The target is a polyketide cyclase/dehydrase from an unclassified Pseudonocardia; the sequence shown may be one domain of it.

Target sequence: MTELYASAMLDHDVDRVWAVVRDFHGLALWQPAVAASAMGAPAAGRAVRVLTMADGATVVESLAALDDSDRSLVYEIVTSPYPVQHYRGRLELRPVTSIGATFIGWSIVVNAHPDDATDLIESLRQGILHRGLRGLAAHLDASTGSSDLSSKKTS

Starting binder, a minibinder of 64 residues: MLLILDYDPERRELVITVYADPGETPDDVDLADAREHFRLAARRHPGTLRVLVKFRGKVIARLN

Structure prediction before any mutation:
Amino acid sequence: MTELYASAMLDHDVDRVWAVVRDFHGLALWQPAVAASAMGAPAAGRAVRVLTMADGATVVESLAALDDSDRSLVYEIVTSPYPVQHYRGRLELRPVTSIGATFIGWSIVVNAHPDDATDLIESLRQGILHRGLRGLAAHLDASTGSSDLSSKKTS
Amino acid sequence: MLLILDYDPERRELVITVYADPGETPDDVDLADAREHFRLAARRHPGTLRVLVKFRGKVIARLN
């Protein structure tokens, strides 16, 4: 059982970042590792997404928790062709009110098959966590390429 | 510029990786922002020996 963690400070308002992150079925809009997301049939009262990964794999995930007051989201793998026995991801936002920014923390708890563990852990760190956080930042920046940013700068 | 923090348990290091936009250099990194990022993340990793900022694989600062 391994826990991976990455965090970023995003130069966007927390409610705006949360609107993107909380959209369970919109993952492909910002996570480059995901080529497409389709709505699956709900299971045990939980939303299900069927992901086509950029490498062509199909991964099915369920929404384990969504808390708008804590601005947190928990998801789990239902089925996967990757060598995992257990996978649970959590995203959590906190406002950084002094500068109008957002802190985002992303943890993954994973139980990997022993033969593949080292390579899988590094691919999750770089290919999911770092790639995903960079994708989220780029998505938010692209949607705010308006004059509003220039009016707030002093330089 | 985007700073991503993660933890290397083998080295007991918190590492901030700088993802720079074209034309940005190490001098453009705001170390006060890096310290604030560390403060927000730090309680998850009490056994940390080093807090490092890396730009293109090179350590440009140690925050502790």

Nothing here was measured in a laboratory: the structures are predicted, and each effect was called from how a structure prediction model scored the interface.

## Trial 1: Ala41 and Arg44

The first variant carried two mutations in helix 1 of the starting binder, alanine 41 to leucine and arginine 44 to histidine. It was predicted to bind more weakly, so the starting design remained the baseline. Binder Ala41 had rested on target Phe103, and Leu41 reached Tyr5 as well. Arg44 had formed a salt bridge with target Glu3 and packed against Tyr5, whereas His44 only grazed Arg94. Losing a long, positively charged side chain beside an acid may have contributed, although the two mutations were not separated.

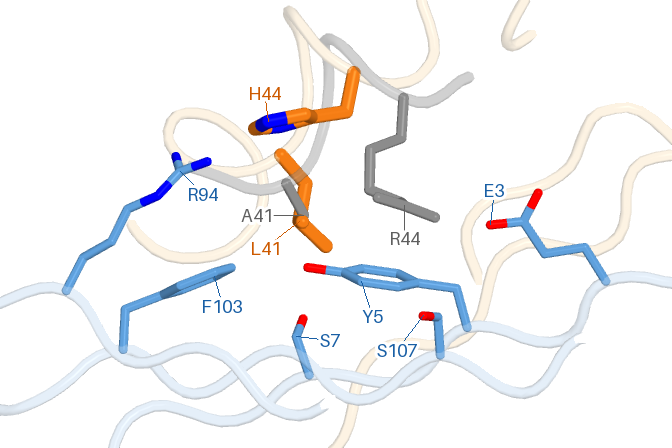
Close-up of alanine 41 to leucine and arginine 44 to histidine, with the old side chains in gray, the new ones in orange, and target residues including Glu3, Tyr5, Arg94 and Phe103 in blue. Throughout, dashed lines are the polar contacts of just the one model drawn; the discussion ignores those that don't recur across predictions.

## Trial 2: Leu3 and Arg44

The next variant combined leucine 3 to tyrosine, in strand 1, with arginine 44 to asparagine, in helix 1. It ranked lower than the baseline, which was kept. Residue 3 sat at the margin of the interface, and both the leucine and the tyrosine made only slight contact with target Ser7, Ala8 and Met9. At position 44 the change was larger: asparagine kept neither the salt bridge with Glu3 nor the packing on Tyr5. Asparagine is shorter and uncharged, which probably explains those lost contacts, though not necessarily the whole drop in rank.

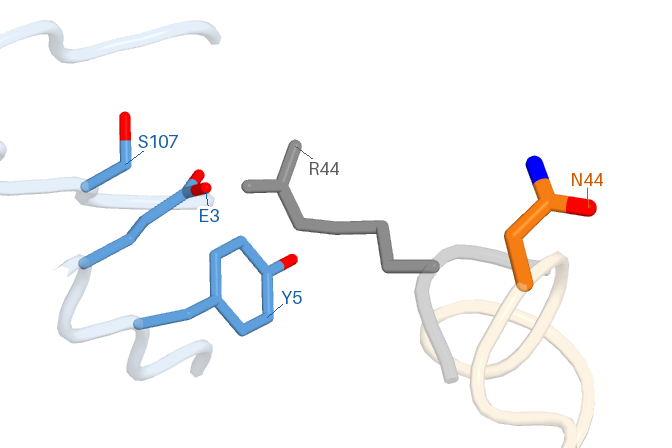
Close-up of arginine 44 to asparagine, with target residues Glu3, Tyr5 and Ser107.

## Trial 3: Glu24 and Glu36

Here glutamate 24, in the loop before helix 1, became glutamine, and glutamate 36, within the helix, became leucine. The variant was predicted to bind more tightly and became the new baseline, carrying both mutations forward. Residue 24 touched nothing on the target before or after. Glu36 had only skimmed target Met9, while Leu36 packed against it, and the neighboring binder Leu40 gained contact with Val96. A nonpolar side chain suits methionine better than a charged one does, so Leu36 is the likelier contributor, but the pair was tested only together.

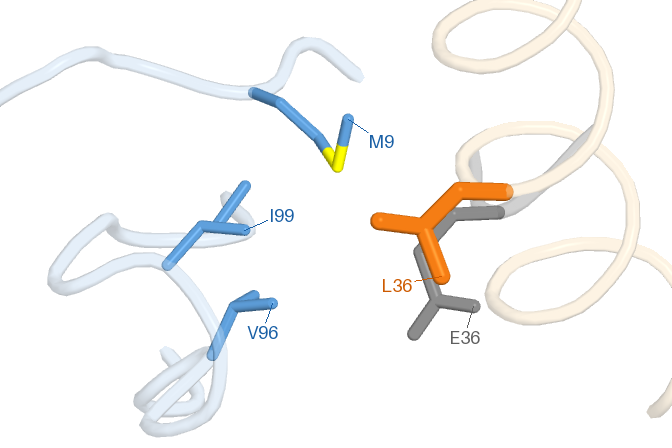
Close-up of glutamate 36 to leucine, with target residues Met9, Val96 and Ile99.

## Trial 4: Ile4 and Leu40

This variant changed isoleucine 4 to lysine in strand 1 and leucine 40 to valine in helix 1. It was expected to reduce affinity strongly, and the baseline stood. Ile4 had been buried against target His130, Leu133 and Arg134; Lys4 made only faint contact with Thr2 and Glu3. Val40 lost the packing that Leu40 had on Met9, Val96 and Phe103. The whole binder shifted in the model, and Leu5 gave up its backbone hydrogen bond with Ser7. Placing a charge where a nonpolar side chain had been buried is a plausible cause, but the shorter valine may also have mattered.

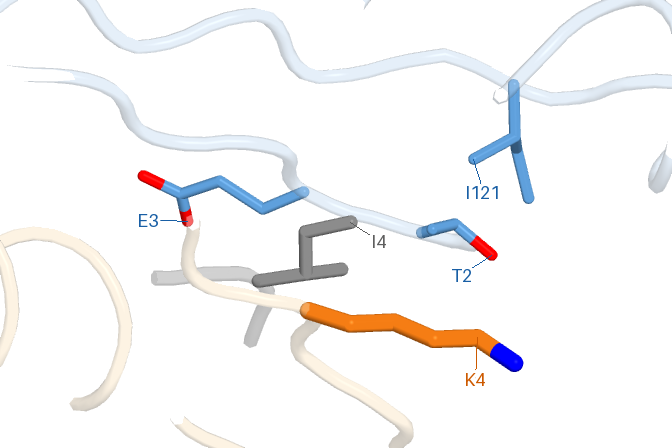
Close-up of isoleucine 4 to lysine, with the old binder laid onto the new pose and target residues Thr2, Glu3 and Ile121.

## Trial 5: Ile4, Asp6, Tyr7 and Leu36

Four mutations came together: isoleucine 4 to leucine, aspartate 6 to phenylalanine and tyrosine 7 to glycine in strand 1, and leucine 36 to serine in helix 1. The variant ranked far lower than the baseline, which was retained. Leu4 kept the contacts with target His130, Leu133 and Arg134 and added Ala8. Phe6 packed on Arg125 and His130 but lost the aspartate's hydrogen bond to His130. Gly7 gained a backbone hydrogen bond with Tyr5. Ser36 no longer held Met9, as expected of a small, polar side chain. Which loss weighed most cannot be told.

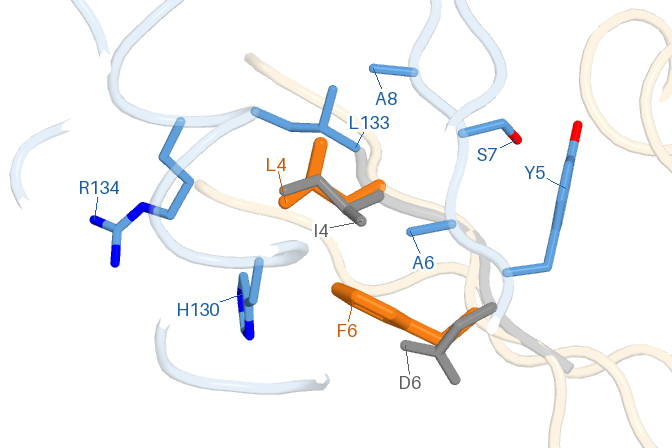
Close-up of isoleucine 4 to leucine and aspartate 6 to phenylalanine, with target residues including Tyr5, Ala8, His130, Leu133 and Arg134.

## Trial 6: Ile4

A single mutation, isoleucine 4 to histidine, was made in strand 1. The variant was predicted to bind much more weakly, and the baseline did not change. Ile4 had packed on His130, Leu133 and Arg134 of the target; with histidine there, the model could not place the residue with confidence, so its new contacts cannot be described. Histidine is more polar than isoleucine, which probably suits this largely nonpolar contact poorly. With nothing else altered, the predicted loss belongs to this mutation.

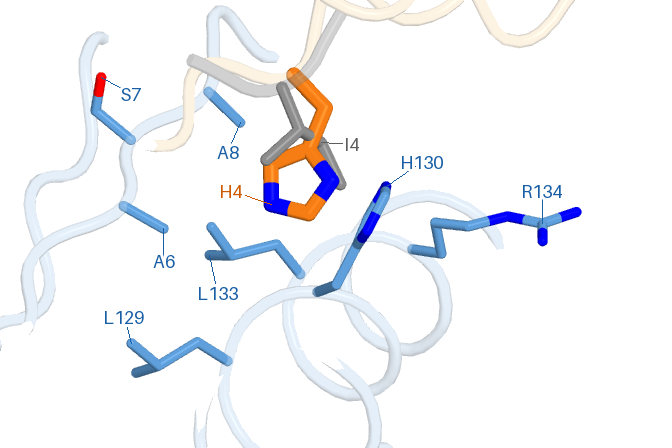
Close-up of isoleucine 4 to histidine, with target residues including Ala8, Leu129, His130, Leu133 and Arg134.

## Trial 7: Leu3, Leu5, Asp33 and Arg44

This variant joined leucine 3 to isoleucine and leucine 5 to alanine, in strand 1, with aspartate 33 to glutamate and arginine 44 to phenylalanine, in helix 1. It ranked lower, leaving the baseline in place. Residues 3 and 33 stayed at the edge, hardly meeting the target in either form. Ala5 preserved the backbone hydrogen bond with target Ser7. Phe44 exchanged the salt bridge with Glu3 for packing on Tyr5, Glu92 and Phe103. The lost charge pairing may have cost more than the added ring gained, but four mutations moved at once.

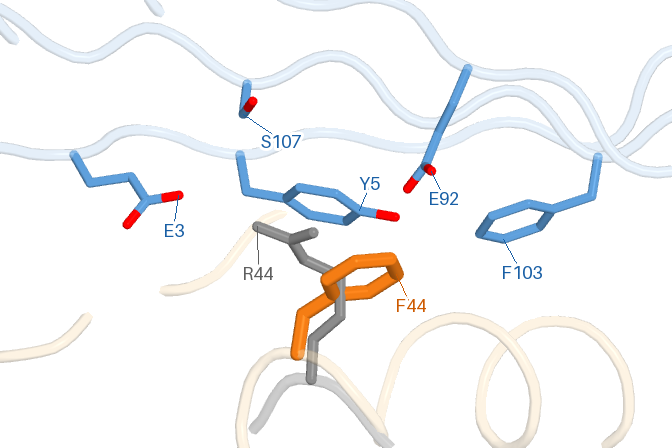
Close-up of arginine 44 to phenylalanine, with target residues Glu3, Tyr5, Glu92, Phe103 and Ser107.

## Trial 8: His45

One mutation was made in the loop just after helix 1: histidine 45 to phenylalanine. It was expected to enhance affinity, and the variant became the new baseline. Both side chains packed on the same target residue, Tyr5, so the contact was kept rather than created. Phenylalanine is aromatic like histidine but less polar, which probably makes it a better partner for the tyrosine ring. As the only change, it accounts for the predicted gain.

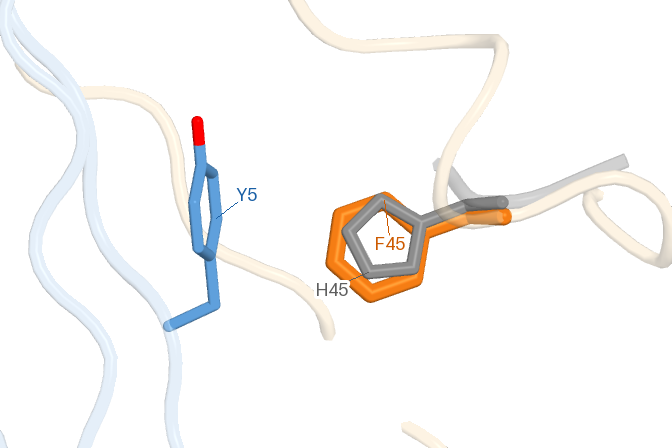
Close-up of histidine 45 to phenylalanine, with target residue Tyr5.

## Trial 9: Leu2, Leu5, Leu40 and Arg44

Three leucines became phenylalanine, at positions 2 and 5 in strand 1 and position 40 in helix 1, and arginine 44 became asparagine. The variant was predicted to bind much more weakly, and the baseline held. Phe2 spread from target Arg134 and Ala137 onto Ala8, Leu10 and Leu133. Phe5 kept the backbone hydrogen bond with Ser7. Phe40 gained packing on Arg94 and Val96 but lost a backbone hydrogen bond to Arg94. Asn44 hydrogen-bonded to Tyr5 yet lost Glu3. More contact did not bring a better rank; crowding by three larger side chains is possible, but the contacts do not prove it.

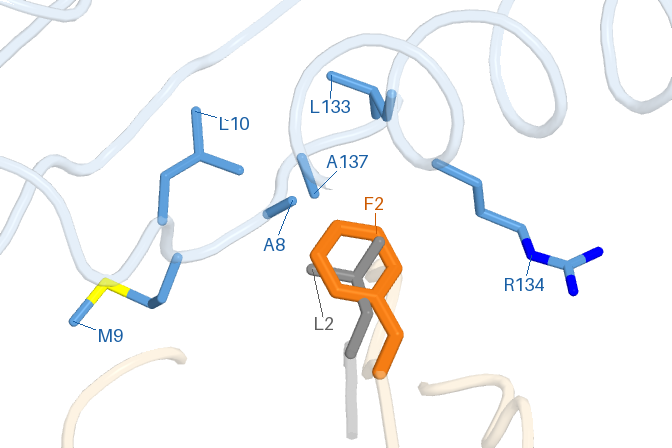
Close-up of leucine 2 to phenylalanine, with target residues including Ala8, Leu10, Leu133, Arg134 and Ala137.

## Trial 10: Leu2, Leu5, His37 and Leu40

The four mutations here were leucine 2 to arginine and leucine 5 to threonine in strand 1, and histidine 37 to asparagine and leucine 40 to glutamate in helix 1. The variant ranked level with the baseline, which was not replaced. Arg2 gained a salt bridge with target Asp141, and Glu40 gained one with Arg94. Thr5 kept its backbone hydrogen bond with Ser7. Asn37, however, lost the histidine's hydrogen bonds to Ser7 and its packing on Ala8, Met9 and Phe103, keeping only a hydrogen bond to the backbone of Met9. The new charge pairs may have offset those losses.

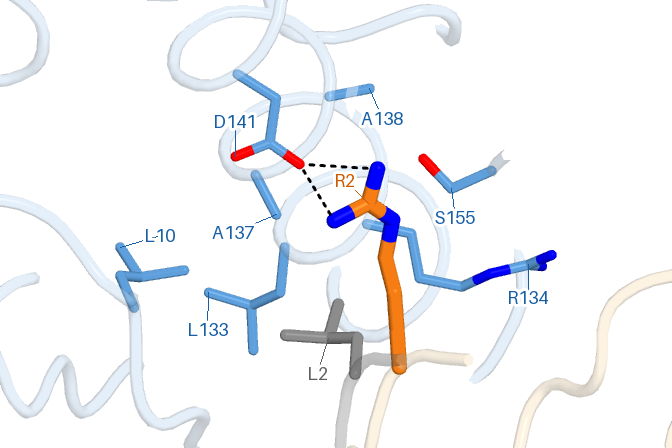
Close-up of leucine 2 to arginine, with target residues including Leu10, Arg134, Ala137, Ala138 and Asp141.

## Trial 11: Asp33

Aspartate 33, in helix 1, was changed alone to leucine. The variant was predicted to bind about as tightly as the baseline, which stayed as it was. Asp33 had merely brushed target Met9 and Ile99, while Leu33 packed on Met9 and Leu149. Binder Leu5 also gained contact with Tyr5. A nonpolar side chain is a natural match for methionine and leucine, yet the extra contact brought no predicted gain, and the contacts do not show why.

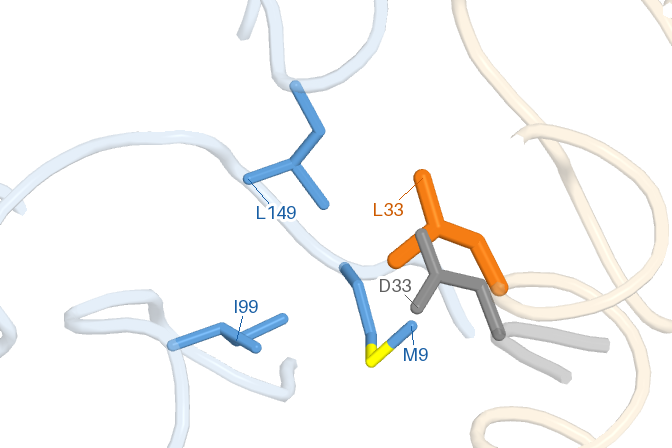
Close-up of aspartate 33 to leucine, with target residues Met9, Ile99 and Leu149.

## Trial 12: Leu49

The mutation was leucine 49 to glutamate, in a loop beyond helix 1. Its predicted effect on affinity was negligible, and the baseline was kept. Neither side chain had a lasting contact with the target. Even a switch from nonpolar to negatively charged made no difference here, presumably because the position lies outside the interface.

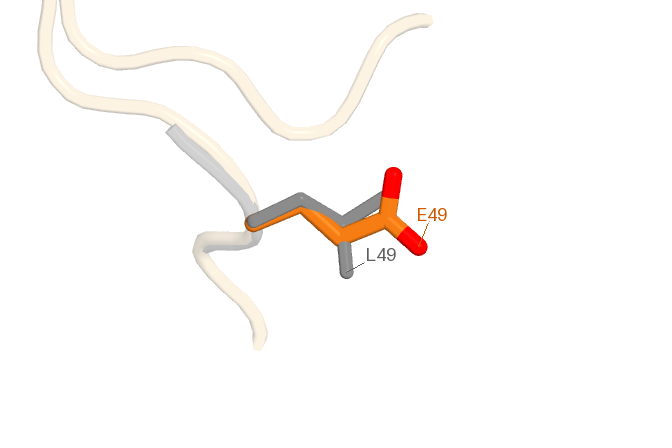
Close-up of leucine 49 to glutamate, where no target residue is close enough to be drawn.

## Trial 13: Leu40

Leucine 40, in helix 1, was changed alone to isoleucine. The variant ranked on a par with the baseline, which was not replaced. Leu40 had packed on target Phe103 and made a backbone hydrogen bond to Arg94. Ile40 kept Phe103 and added Val96, but the backbone hydrogen bond was no longer seen. The two side chains are similar in size and equally nonpolar, which probably explains the even result.

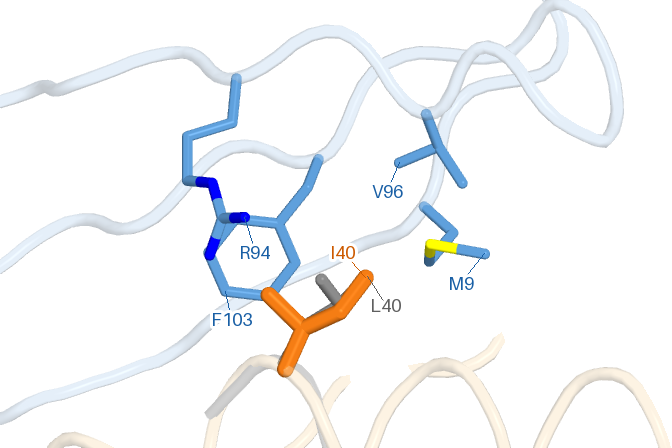
Close-up of leucine 40 to isoleucine, with target residues Met9, Arg94, Val96 and Phe103.

## Trial 14: Leu14, Asp33, Leu40 and Lys58

This variant brought together leucine 14 to methionine in strand 2, aspartate 33 to leucine and leucine 40 to isoleucine in helix 1, and lysine 58 to arginine in strand 4. It was predicted to bind more tightly and became the new baseline with all four mutations. Leu33 packed on target Met9, and Ile40 on Val96 and Phe103. Residues 14 and 58 touched no target residue in either form. Elsewhere, binder Leu5 gained Tyr5, and Asp6 moved from Ala6 to Arg125 and His130. The mutations at 33 and 40 had each been neutral alone, so the gain belongs to the combination, and the contacts do not reveal its source.

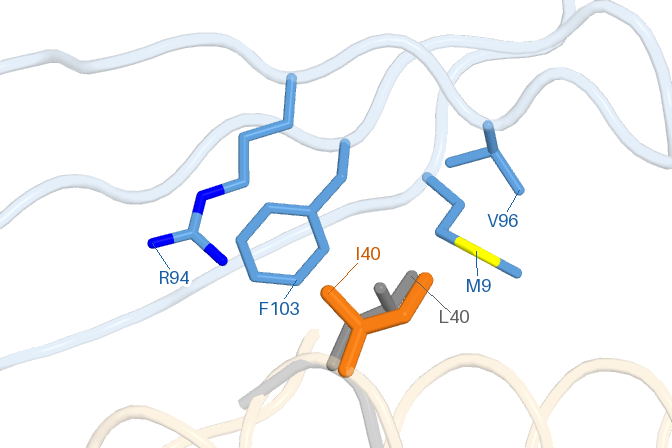
Close-up of leucine 40 to isoleucine in the four-mutation variant, with target residues Met9, Arg94, Val96 and Phe103.

## Trial 15: Leu2, Leu5, Tyr19 and Arg44

Leucines 2 and 5, in strand 1, became glutamate; tyrosine 19, in strand 2, became histidine; and arginine 44, in helix 1, became lysine. The variant was expected to reduce affinity severely, and the baseline remained. Glu2 formed a salt bridge with target Arg134 but left Ala137. Glu5 kept its backbone hydrogen bond with Ser7 but lost its packing on Tyr5. His19 still hydrogen-bonded to His130 but no longer packed on it. Lys44 preserved both the salt bridge with Glu3 and the contact with Tyr5. The loss of nonpolar contact in the strands may be to blame, though no single mutation can be singled out.

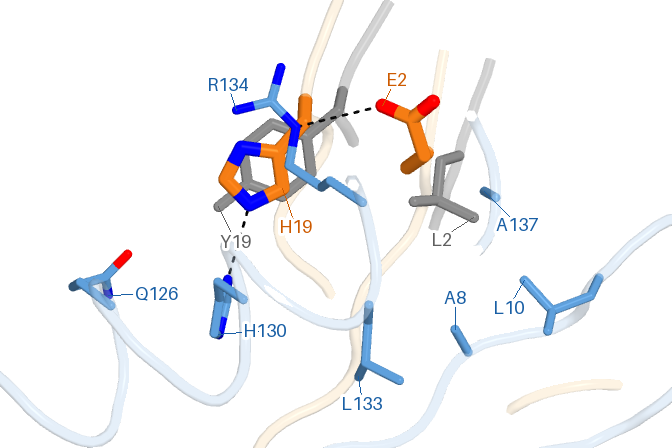
Close-up of leucine 2 to glutamate and tyrosine 19 to histidine, with target residues including Gln126, His130, Arg134 and Ala137.

## Trial 16: Phe45

The only mutation was phenylalanine 45 to proline, in the loop after helix 1. The variant ranked far below the baseline, which was kept. Phe45 had packed on target Tyr5, while Pro45 held no steady contact. The binder also shifted, and Ile4, Leu5 and Leu33 lost contacts with Arg134, Tyr5 and Met9 respectively. Proline is smaller and has no aromatic ring, so it probably cannot replace phenylalanine against the tyrosine.

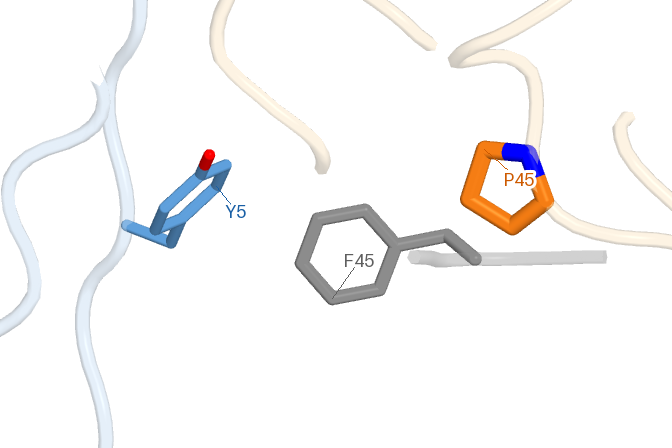
Close-up of phenylalanine 45 to proline, with target residue Tyr5.

## Trial 17: Leu2

Leucine 2, in strand 1, was changed alone to phenylalanine. No real change in affinity was predicted, and the baseline was retained. Phe2 kept target Arg134 and Ala137 and extended onto Ala8, Leu10 and Leu133, while binder Asp6 gained a salt bridge with Arg125. Both side chains are nonpolar, which fits the tolerance seen here, but the contacts do not explain why the wider packing earned nothing.

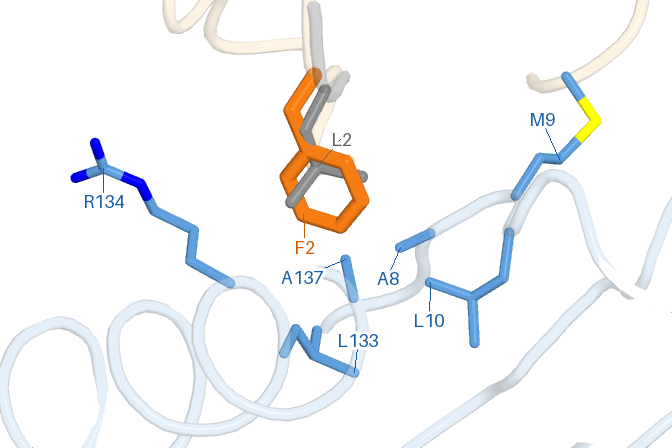
Close-up of leucine 2 to phenylalanine, with target residues including Ala8, Leu10, Leu133, Arg134 and Ala137.

## Trial 18: Leu5, Asp6, His37 and Phe45

Four contact residues changed: leucine 5 to proline and aspartate 6 to valine in strand 1, histidine 37 to lysine in helix 1, and phenylalanine 45 to arginine in the loop. The variant was predicted to bind much more weakly, and the baseline stood. Before, Leu5 shared a backbone hydrogen bond with target Ser7, Asp6 hydrogen-bonded to His130, His37 hydrogen-bonded to Ser7, and Phe45 packed on Tyr5. The model placed none of the replacements reliably. Proline lacks the backbone hydrogen that such strand pairing often uses, a possible factor among four.

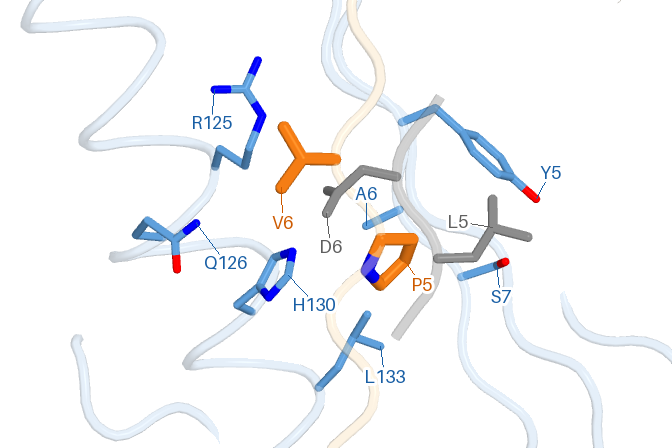
Close-up of leucine 5 to proline and aspartate 6 to valine, with the variant laid onto the earlier design's pose and target residues including Tyr5, Ser7, Arg125 and His130.

## Trial 19: Arg44

Arginine 44, in helix 1, was changed alone to lysine. The variant ranked about equal to the baseline, which was not replaced. Lys44 still packed on target Tyr5, but the salt bridge with Glu3 was gone from the model, as was the close approach to the like-charged Arg90. Lysine keeps the positive charge and much of the length of arginine, which probably accounts for the tolerance.

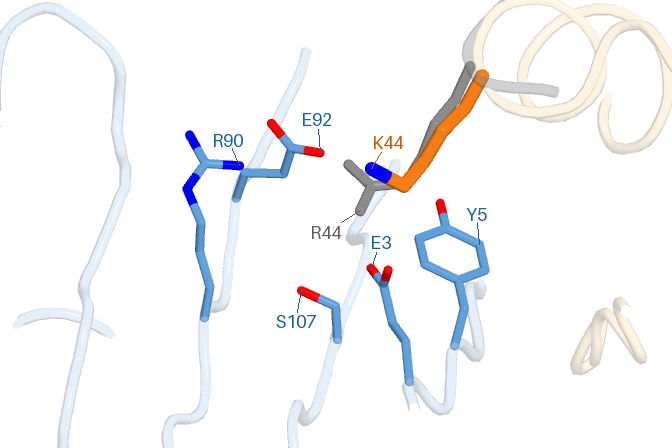
Close-up of arginine 44 to lysine, with target residues Glu3, Tyr5, Arg90, Glu92 and Ser107.

## The best design

The variant from trial 14 finished as the best overall and was predicted to bind far more tightly than the starting design. It differs at seven positions: Met14, Gln24, Leu33, Leu36, Ile40, Phe45 and Arg58.

Final binder: MLLILDYDPERREMVITVYADPGQTPDDVDLALARLHFRIAARRFPGTLRVLVKFRGRVIARLN

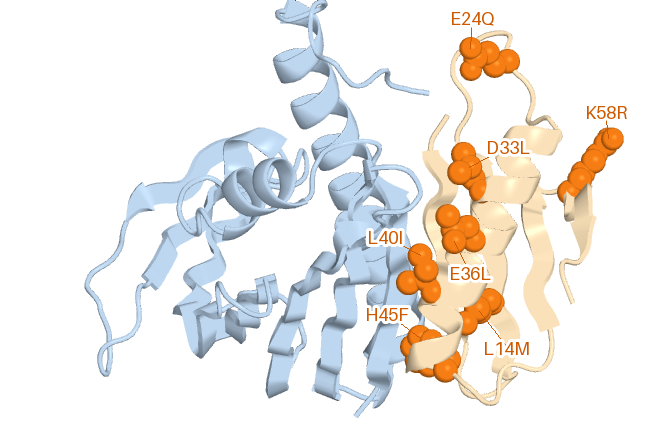
The whole final complex, with the target in pale blue, the binder in pale orange, and the side chains that differ from the start as orange spheres.

## What this target wants from a binder

The predictions favor a nonpolar side chain at position 4, against target His130, Leu133 and Arg134. Histidine alone was heavily penalized there, and lysine appeared in a variant that fell just as far. They also favor an aromatic residue at position 45, against Tyr5: phenylalanine improved on histidine, and proline undid the benefit.

Position 44 seems to want a long, positively charged side chain near Glu3 and Tyr5. Lysine matched arginine, while histidine, asparagine and phenylalanine appeared only in weaker combinations. Along the helix, leucine at 36 and 33 and leucine or isoleucine at 40 suit the nonpolar surface of Met9, Val96 and Phe103. The evidence is softer here, since the gains came from combinations and leucine 33 was neutral alone.

Position 2 is forgiving: phenylalanine was neutral alone, and arginine was tolerated in a mixed variant. Position 5 matters at least partly through its backbone hydrogen bond with Ser7, which survived several side chains; proline there is best avoided, though it was tested only in company. Asp6, Tyr19 and His37 supply polar contacts to His130 and Ser7 and are sensible to keep, but none was tested alone.

Above all, the predictions warn against polar replacements at position 4 and against losing the aromatic ring at 45. They also show that added contact does not by itself promise a better rank.